# Mutating a nanobody against 8-oxo-dGTP diphosphatase

The target was 8-oxo-dGTP diphosphatase from Rhodobacterales.

Target sequence: MNKRSSQYACALIVRDNQVLLGRRAHFRAAYPNCWDFIGGKIETGESKEAALTRELAEEIAIVPTNPIYFEKIEDKHVCTDQPPVYHFYKVTEWQNGDPHINNHEHAHLAWFTLEQACDLSNLALPEYRNLLRSLLK

Starting nanobody, numbered sequentially along its chain: QWQLVESGGGLVQAGGSLRLSCTASGFLFSRRFSGWYRQTAGNEREWVAFINASGRTIYADSVKGRFTISRDNAKNTVYLQMNSLKPEDTAVYYCATTNPDDPDKLSWGQGTPVTVSS

Backbone model:
């Protein structure tokens, strides 16, 4: 039986031409200690937008306003047969104040300019550099 | 079915080297990510090293520069080369990879103990 690829909703959170990234906790199975976007798995019966809202509230305590679908990326680096699919939404407005760590999924949050993010040696996926060039000036 | 078999642990003097092996049958390491973890008595299992299907490697800060994870696709084996060992590296070392029946879960080996003496 072939399992359907896992689907993820992820946020490109932008403020002042900077993007918010989270340093994945060291115990995470995939890409431990890497800088990654905030997001998580879309659960059975859940829309992409509902998953995005739930994950942002759970992980960084914000509620996105009018997220805009931006891009899809498949991660064949972790599974070539059934690569996970990441759906990215641009988020420039939100409620509940400044993002902060709200659970143990990330060890650190930080804002990066394009140059700073592309210079990270521990960015989770190399494809993120092109995504960031499309997102930031 | 599938199987995950670890080997290579033992007793070594500080400053020495050891190579751990993790051989899989029933699935291919080349198609998934895998890693090494370690655990001391009374503590949570600590991540040590990661390798993905593309061959990218990531290390915990405590072992960076001393340990090397690698994969031999012909032997379907993942290795952990441990150099410049310190007494604080003493632990049971575990190999882990995605479960062949459920890629959202991990499968673990039984562990191979490593003791580094002063």
């Amino acid at each position: 039986m072939n399992k359907r690829s896992s689907q993820y909703a992820c946020a490109l959170i932008v403020r002042d031409n900077q993007v918010l990234l989270g340093r994945r906790a060291h115990f995470r199975a995939a890409y431990p200690n890497c800088w990654d976007f905030i997001g998580g798995k879309i659960e059975t019966g859940e829309s992409k937008e509902a998953a995005l809202t739930r994950e942002l509230a759970e992980e960084i305590a914000i509620v996105p306003t009018n997220p805009i679908y931006f891009e899809k990326i498949e991660d064949k680096h972790v599974c070539t047969d059934q690569p996970p699919v990441y759906h990215f939404y641009k988020v420039t407005e939100w409620q509940n104040g400044d993002p902060h760590i709200n659970n143990h999924e990330h060890a650190h949050l930080a804002w990066f300019t394009l140059e700073q993010a592309c210079d990270l040696s521990n960015l989770a996926l190399p494809e993120y550099r092109n995504l960031l060039r499309s997102l930031l000036k | 079915q599938w199987q995950l078999v670890e080997s290579g642990g033992g007793l070594v003097q500080a400053g020495g080297s050891l190579r751990l092996s993790c051989t899989a049958s029933g699935f291919l390491f080349s198609r998934r990510f895998s890693g090494w973890y370690r655990q001391t008595a009374g503590n949570e299992r600590e991540w040590v090293a990661f390798i993905n299907a593309s061959g990218r490697t990531i290390y915990a800060d405590s072992v960076k520069g001393r340990f090397t994870i690698s994969r031999d696709n012909a032997k379907n084996t993942v290795y952990l080369q441990m150099n410049s060992l310190k007494p604080e590296d003493t632990a049971v070392y575990y190999c882990a990879t995605t479960n062949p029946d459920d890629p959202d879960k991990l499968s673990w080996g039984q562990g191979t103990p490593v003791t580094v003496s002063s």

All structures and binding outcomes described here were computed, and none was measured.

## Trial 1: P103->I

Against the starting design, the P103->I variant won on predicted affinity. Proline at this CDR3 position had made no stable contact. Isoleucine nestled among target Y8, A30, V78, P84 and Y86, its backbone hydrogen-bonded to Y8, and the binder shifted on the target. Unlike proline, isoleucine offers both a projecting hydrophobic side chain and a backbone NH, and either may have helped. The variant became the parent, the design on which the next mutation was made.

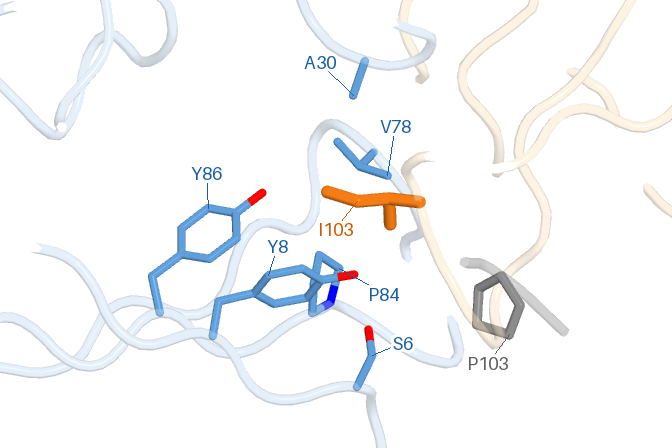
P103->I near target Y8, V78 and Y86, with the old binder laid onto the new pose, the old side chain gray, the new one orange and target residues blue. Here and below, any dashes link polar atoms that lie close in one sampled model; the discussion ignores those that don't recur across predictions.

## Trial 2: F33->Y and T98->L

The variant carrying F33->Y in CDR1 and T98->L in CDR3 was predicted to bind more tightly than the parent. Tyrosine kept the backbone hydrogen bond with target V78, while its hydroxyl reached the backbone of target A29 and Y31. Leucine pressed against target A29, A30 and V78, a nonpolar patch that threonine had only grazed. This trial could not divide the credit, and both mutations were carried forward.

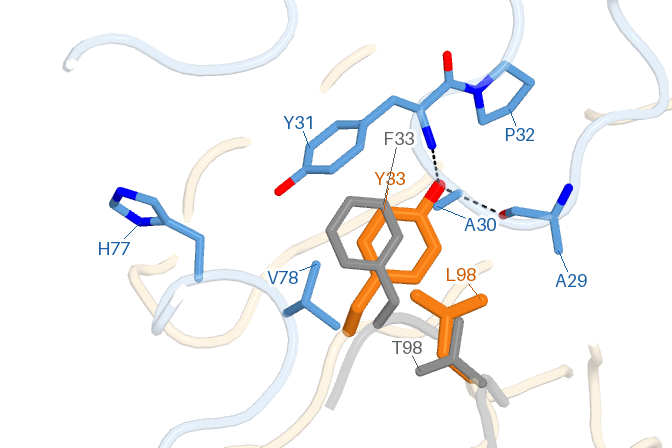
F33->Y and T98->L beside target A29, A30, Y31 and V78.

## Trial 3: A53->R

For A53->R in CDR2, modelled binding became far worse. Alanine had rested against target H77, their backbones hydrogen-bonded. The variant could not be placed reliably on the target, so crowding by the long, charged arginine was only a possible explanation. A53 stayed.

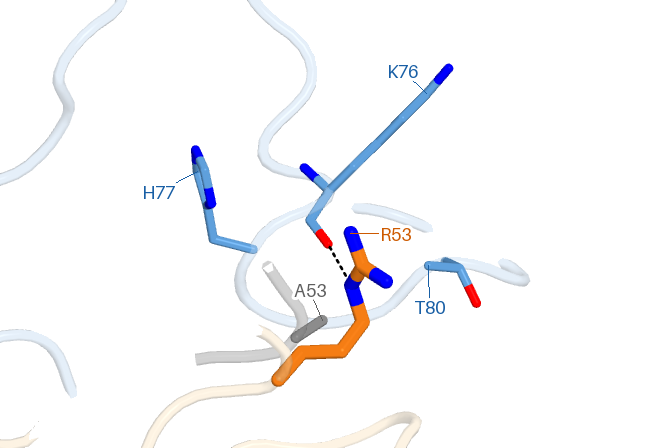
A53->R near target K76, H77 and T80.

## Trial 4: R31->S

With R31->S in CDR1, the binder was expected to bind less tightly. Both residues made the same backbone hydrogen bond with target T80, so local contacts did not explain the loss, although binder I103 lost its bond to target Y8. The parent was retained.

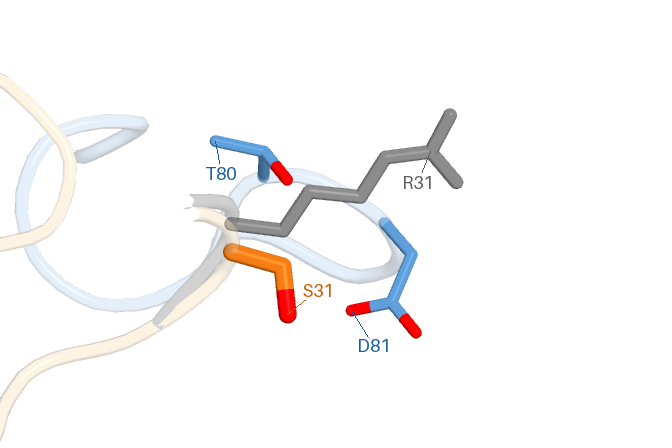
R31->S beside target T80 and D81.

## Trial 5: D101->G

The D101->G variant was kept as the new parent, with better predicted binding. The backbone of this CDR3 aspartate had bonded to target S6 and K41, whereas glycine bonded to the backbones of target S6 and Q82. Glycine's flexibility probably let the loops fit more closely. Elsewhere, binder R31 regained a salt bridge with target D81 that had disappeared in trial 2.

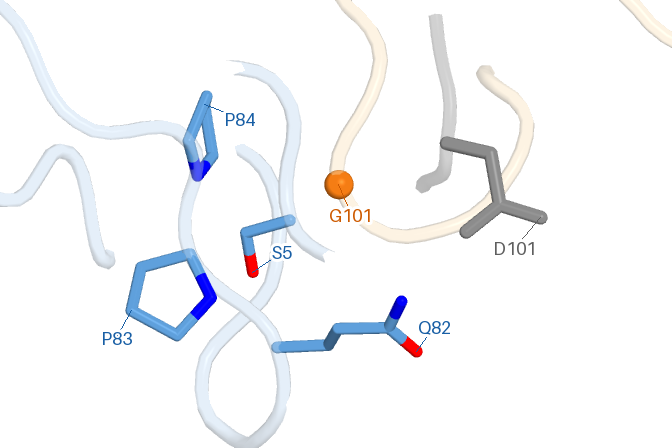
D101->G near target S5, Q82 and P83, with the old binder laid onto the new pose.

## Trial 6: I103->Y

Against the parent, the I103->Y variant lost heavily on predicted affinity. Tyrosine touched target V78, C79 and P84 and bonded to the Q82 backbone, but gave up isoleucine's contacts with target Y8, A30 and Y86. The larger ring apparently could not occupy the same hydrophobic niche, and I103 remained.

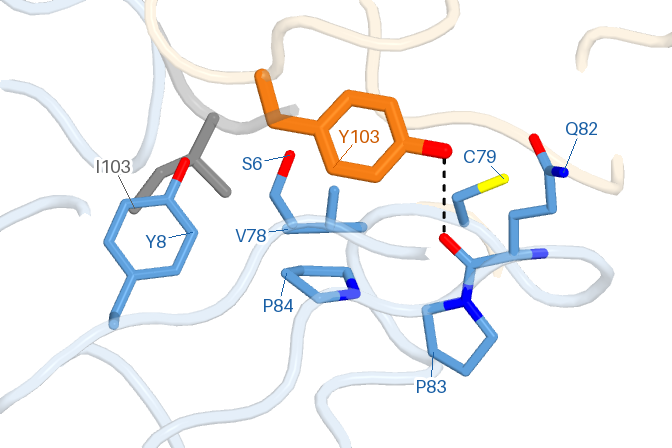
I103->Y among target Y8, V78, C79, Q82 and P84.

## Trial 7: A53->I and R56->L

The CDR2 variant carrying A53->I and R56->L was predicted to bind less tightly than the parent. Isoleucine kept its hold on target H77 and also reached V78, C79 and T80. Leucine merely brushed target A124, whereas arginine had hydrogen-bonded to the backbone of target S121, L123 and A124. Losing those bonds may have outweighed the added packing, although neither mutation was tested alone. Both were discarded.

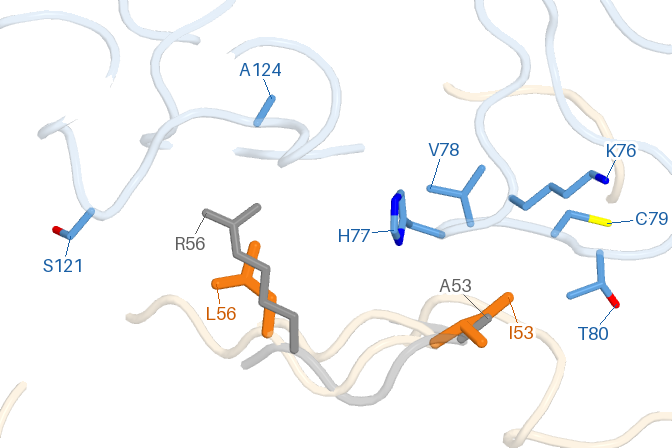
A53->I and R56->L with target H77, T80, S121 and A124.

## Trial 8: R56->N and L98->H

When R56->N was paired with L98->H, modelled binding worsened. Asparagine, much shorter than arginine, made none of the bonds to target S121, L123 and A124. The more polar histidine touched target C79 instead of leucine's patch of A29, A30 and V78. Either change could have been responsible, and the parent stood.

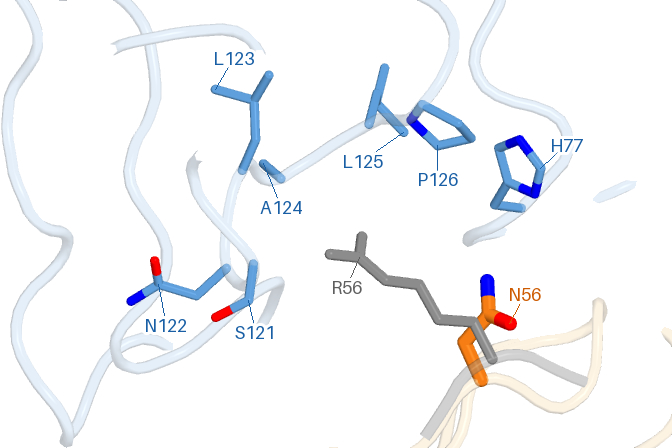
R56->N near target H77, S121, L123 and A124.

## Trial 9: S54->L and I58->M

With S54->L and I58->M in CDR2, the binder was expected to bind far less tightly. Leucine replaced serine's hydrogen bond to target H77 with a nonpolar contact. Methionine met target N122, whereas isoleucine had skimmed target C34, and binder R56 lost its bond to target S121. Disrupted hydrogen bonding was a plausible cause, although binder N52 gained a bond to target H77. Neither mutation was kept.

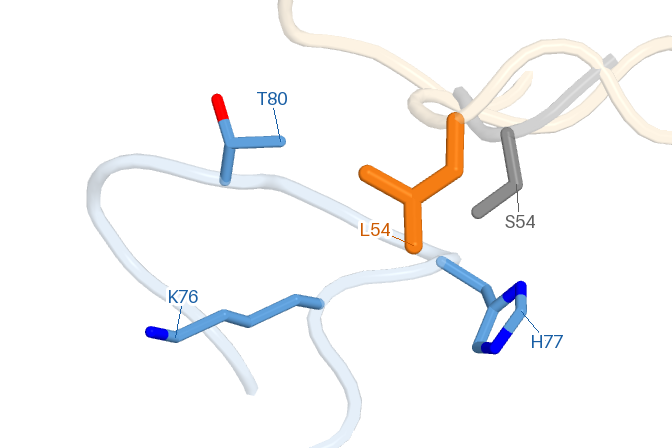
S54->L beside target K76, H77 and T80.

## Trial 10: N52->T

The N52->T variant became the new parent, with far better predicted binding. Both residues lay against target H77 from CDR2, so the contacts did not explain this large gain. The branched threonine may have steadied the loop, but that was conjecture.

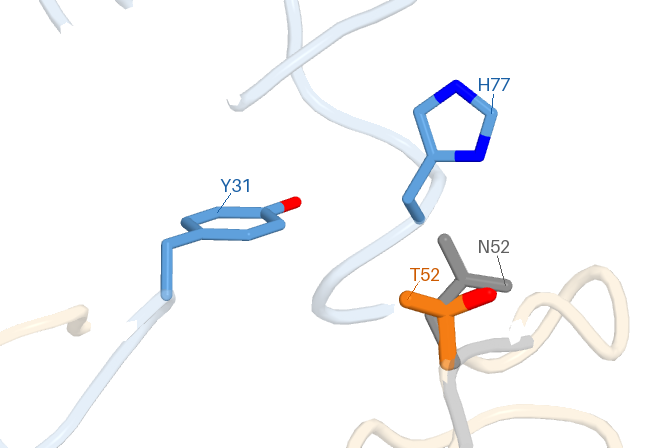
N52->T near target Y31 and H77.

## Trial 11: S30->T and F50->Y

Against the parent, the variant with S30->T and F50->Y lost on predicted affinity. Position 30 in CDR1 stayed at the fringe of target T80. In CDR2, tyrosine preserved phenylalanine's contacts with target Y31 and P32 but lost C34. A hydroxyl may have suited this nonpolar surface poorly, although its effect was not isolated. Both mutations were dropped.

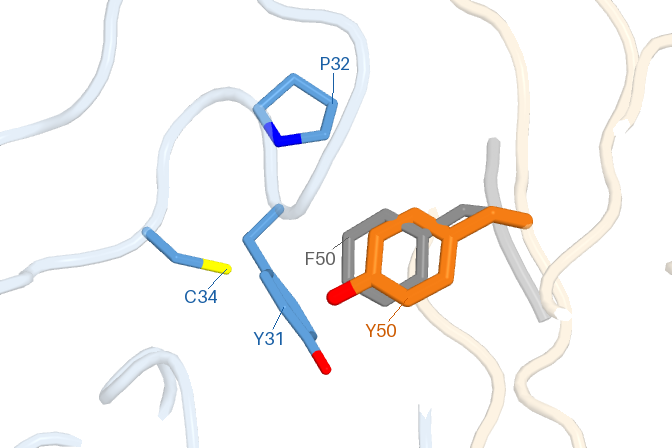
F50->Y beside target Y31, P32 and C34.

## Trial 12: L98->T

The L98->T reversion was predicted to bind far less tightly than the parent. Leucine had covered target A29, A30 and V78, while the smaller, polar threonine hardly reached V78. Binder G101 also lost its bonds to target S6. This reversion isolated one mutation from trial 2 and indicated that leucine mattered in its own right, probably by filling that patch. L98 was retained.

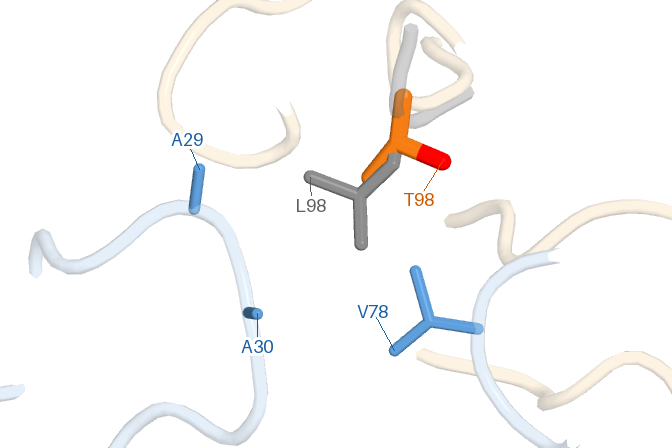
L98->T near target A29, A30 and V78.

## Trial 13: R31->Q and R56->K

For R31->Q with R56->K, modelled binding became far worse. Glutamine kept the backbone bond with target T80 but lost the packing against it and the salt bridge with target D81. Lysine preserved the charge at position 56 but not the bonds to the target backbone, suggesting that these depended on arginine's broad guanidinium group. The two effects could not be separated, and both arginines stayed.

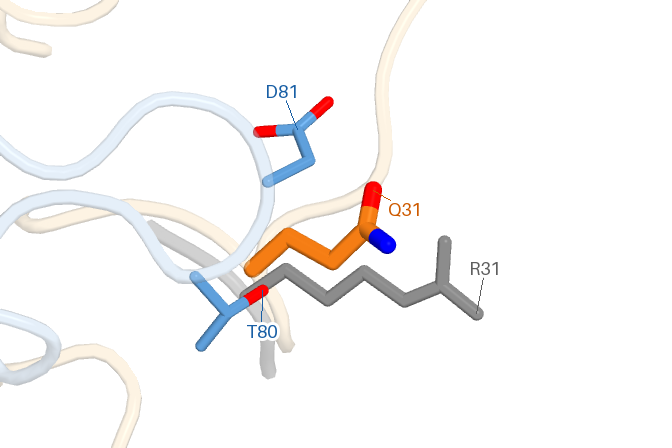
R31->Q beside target T80 and D81.

## Trial 14: R31->Y

With R31->Y, the binder was expected to bind less tightly. The backbone bond with target T80 survived, but the packing against T80 and the salt bridge with target D81 did not. Those losses may have contributed, yet serine had also fared worse in trial 4, when the parent had neither contact. R31 was again kept.

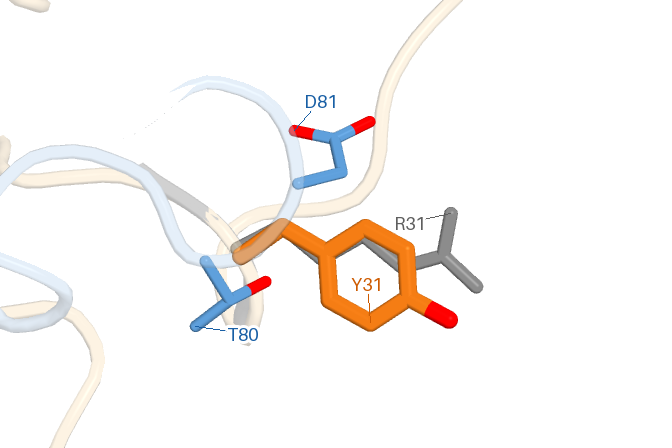
R31->Y beside target T80 and D81.

## Trial 15: L98->P and I103->P

The variant with L98->P and I103->P was dropped, its predicted binding far worse. Neither proline held a lasting contact, and the binder moved on the target. CDR3 thus lost its hydrophobic grip around target A30 and V78, along with the bond from position 103 to target Y8. Proline's constrained backbone may also have reshaped the loop.

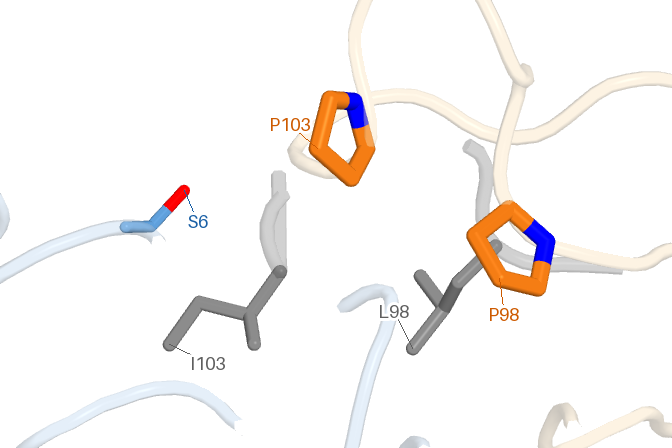
L98->P and I103->P with target S6, the old binder laid onto the new pose.

## Trial 16: Y33->F and R56->F

Against the parent, the variant with Y33->F and R56->F lost heavily on predicted affinity. At position 33, phenylalanine kept the ring contacts but lacked the hydroxyl that had bonded to the backbone of target Y31. At position 56, it found no stable partner in place of arginine's backbone bonds. Both mutations removed hydrogen bond donors, so either could have contributed, and neither was adopted.

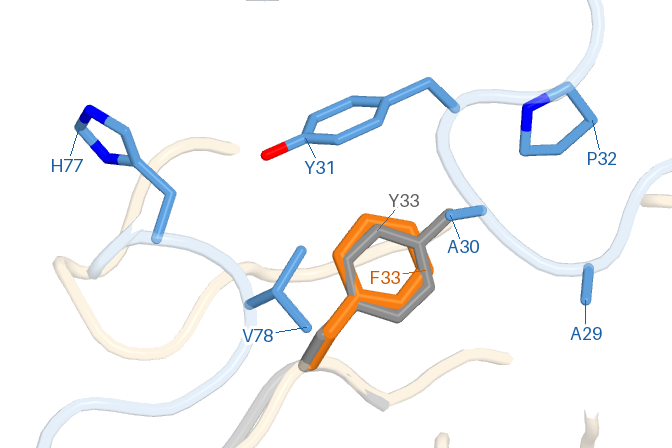
Y33->F among target A30, Y31 and V78.

## Trial 17: I103->L

The I103->L variant was predicted to bind about as tightly as the parent. Leucine reproduced the backbone bond to target Y8 and the contacts with Y8, A30, V78, P84 and Y86. The niche seemed to accept either branching pattern in an aliphatic side chain of this size. The parent was left unchanged.

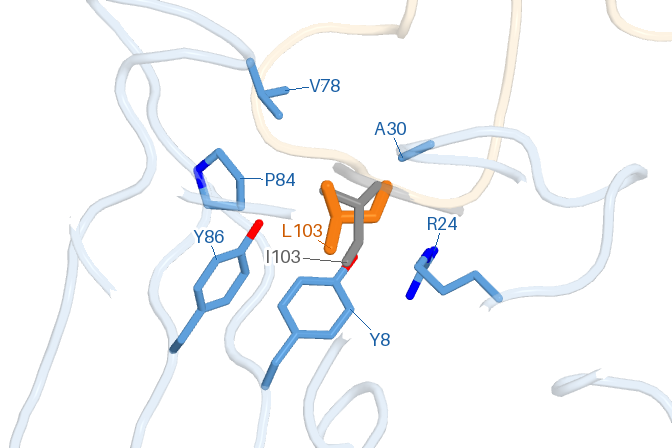
I103->L among target Y8, A30, V78, P84 and Y86.

## The final design

The best design was the parent established in trial 10. It carried F33->Y, N52->T, T98->L, D101->G and P103->I, and was predicted to bind far better than the start, with a confidently modelled interface.

Final sequence: QWQLVESGGGLVQAGGSLRLSCTASGFLFSRRYSGWYRQTAGNEREWVAFITASGRTIYADSVKGRFTISRDNAKNTVYLQMNSLKPEDTAVYYCATLNPGDIDKLSWGQGTPVTVSS

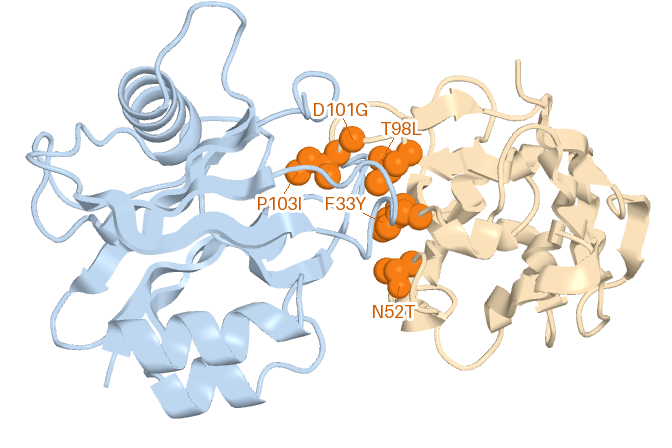
The whole final complex, with the target pale blue, the binder pale orange and side chains that differ from the start as orange spheres.

## What this target wanted from a binder

In CDR3, the predictions favored aliphatic side chains: leucine at 98 against target A29, A30 and V78, and isoleucine or leucine at 103 beside target Y8, P84 and Y86. Between them, glycine was preferred to aspartate at 101.

In CDR1 and CDR2, they favored arginine at 31 near target D81, and threonine at 52 and a small alanine at 53 against target H77. Support for binder Y33, F50, S54 and R56 came only from paired mutations, although every variant that replaced R56 lost its bonds to the target backbone and fared worse.

The predictions argued against threonine at 98, tyrosine or proline at 103, arginine at 53, and serine or tyrosine at 31. More tentatively, they discouraged exchanging the hydrogen bond donors at 33, 54 and 56 for purely hydrophobic side chains.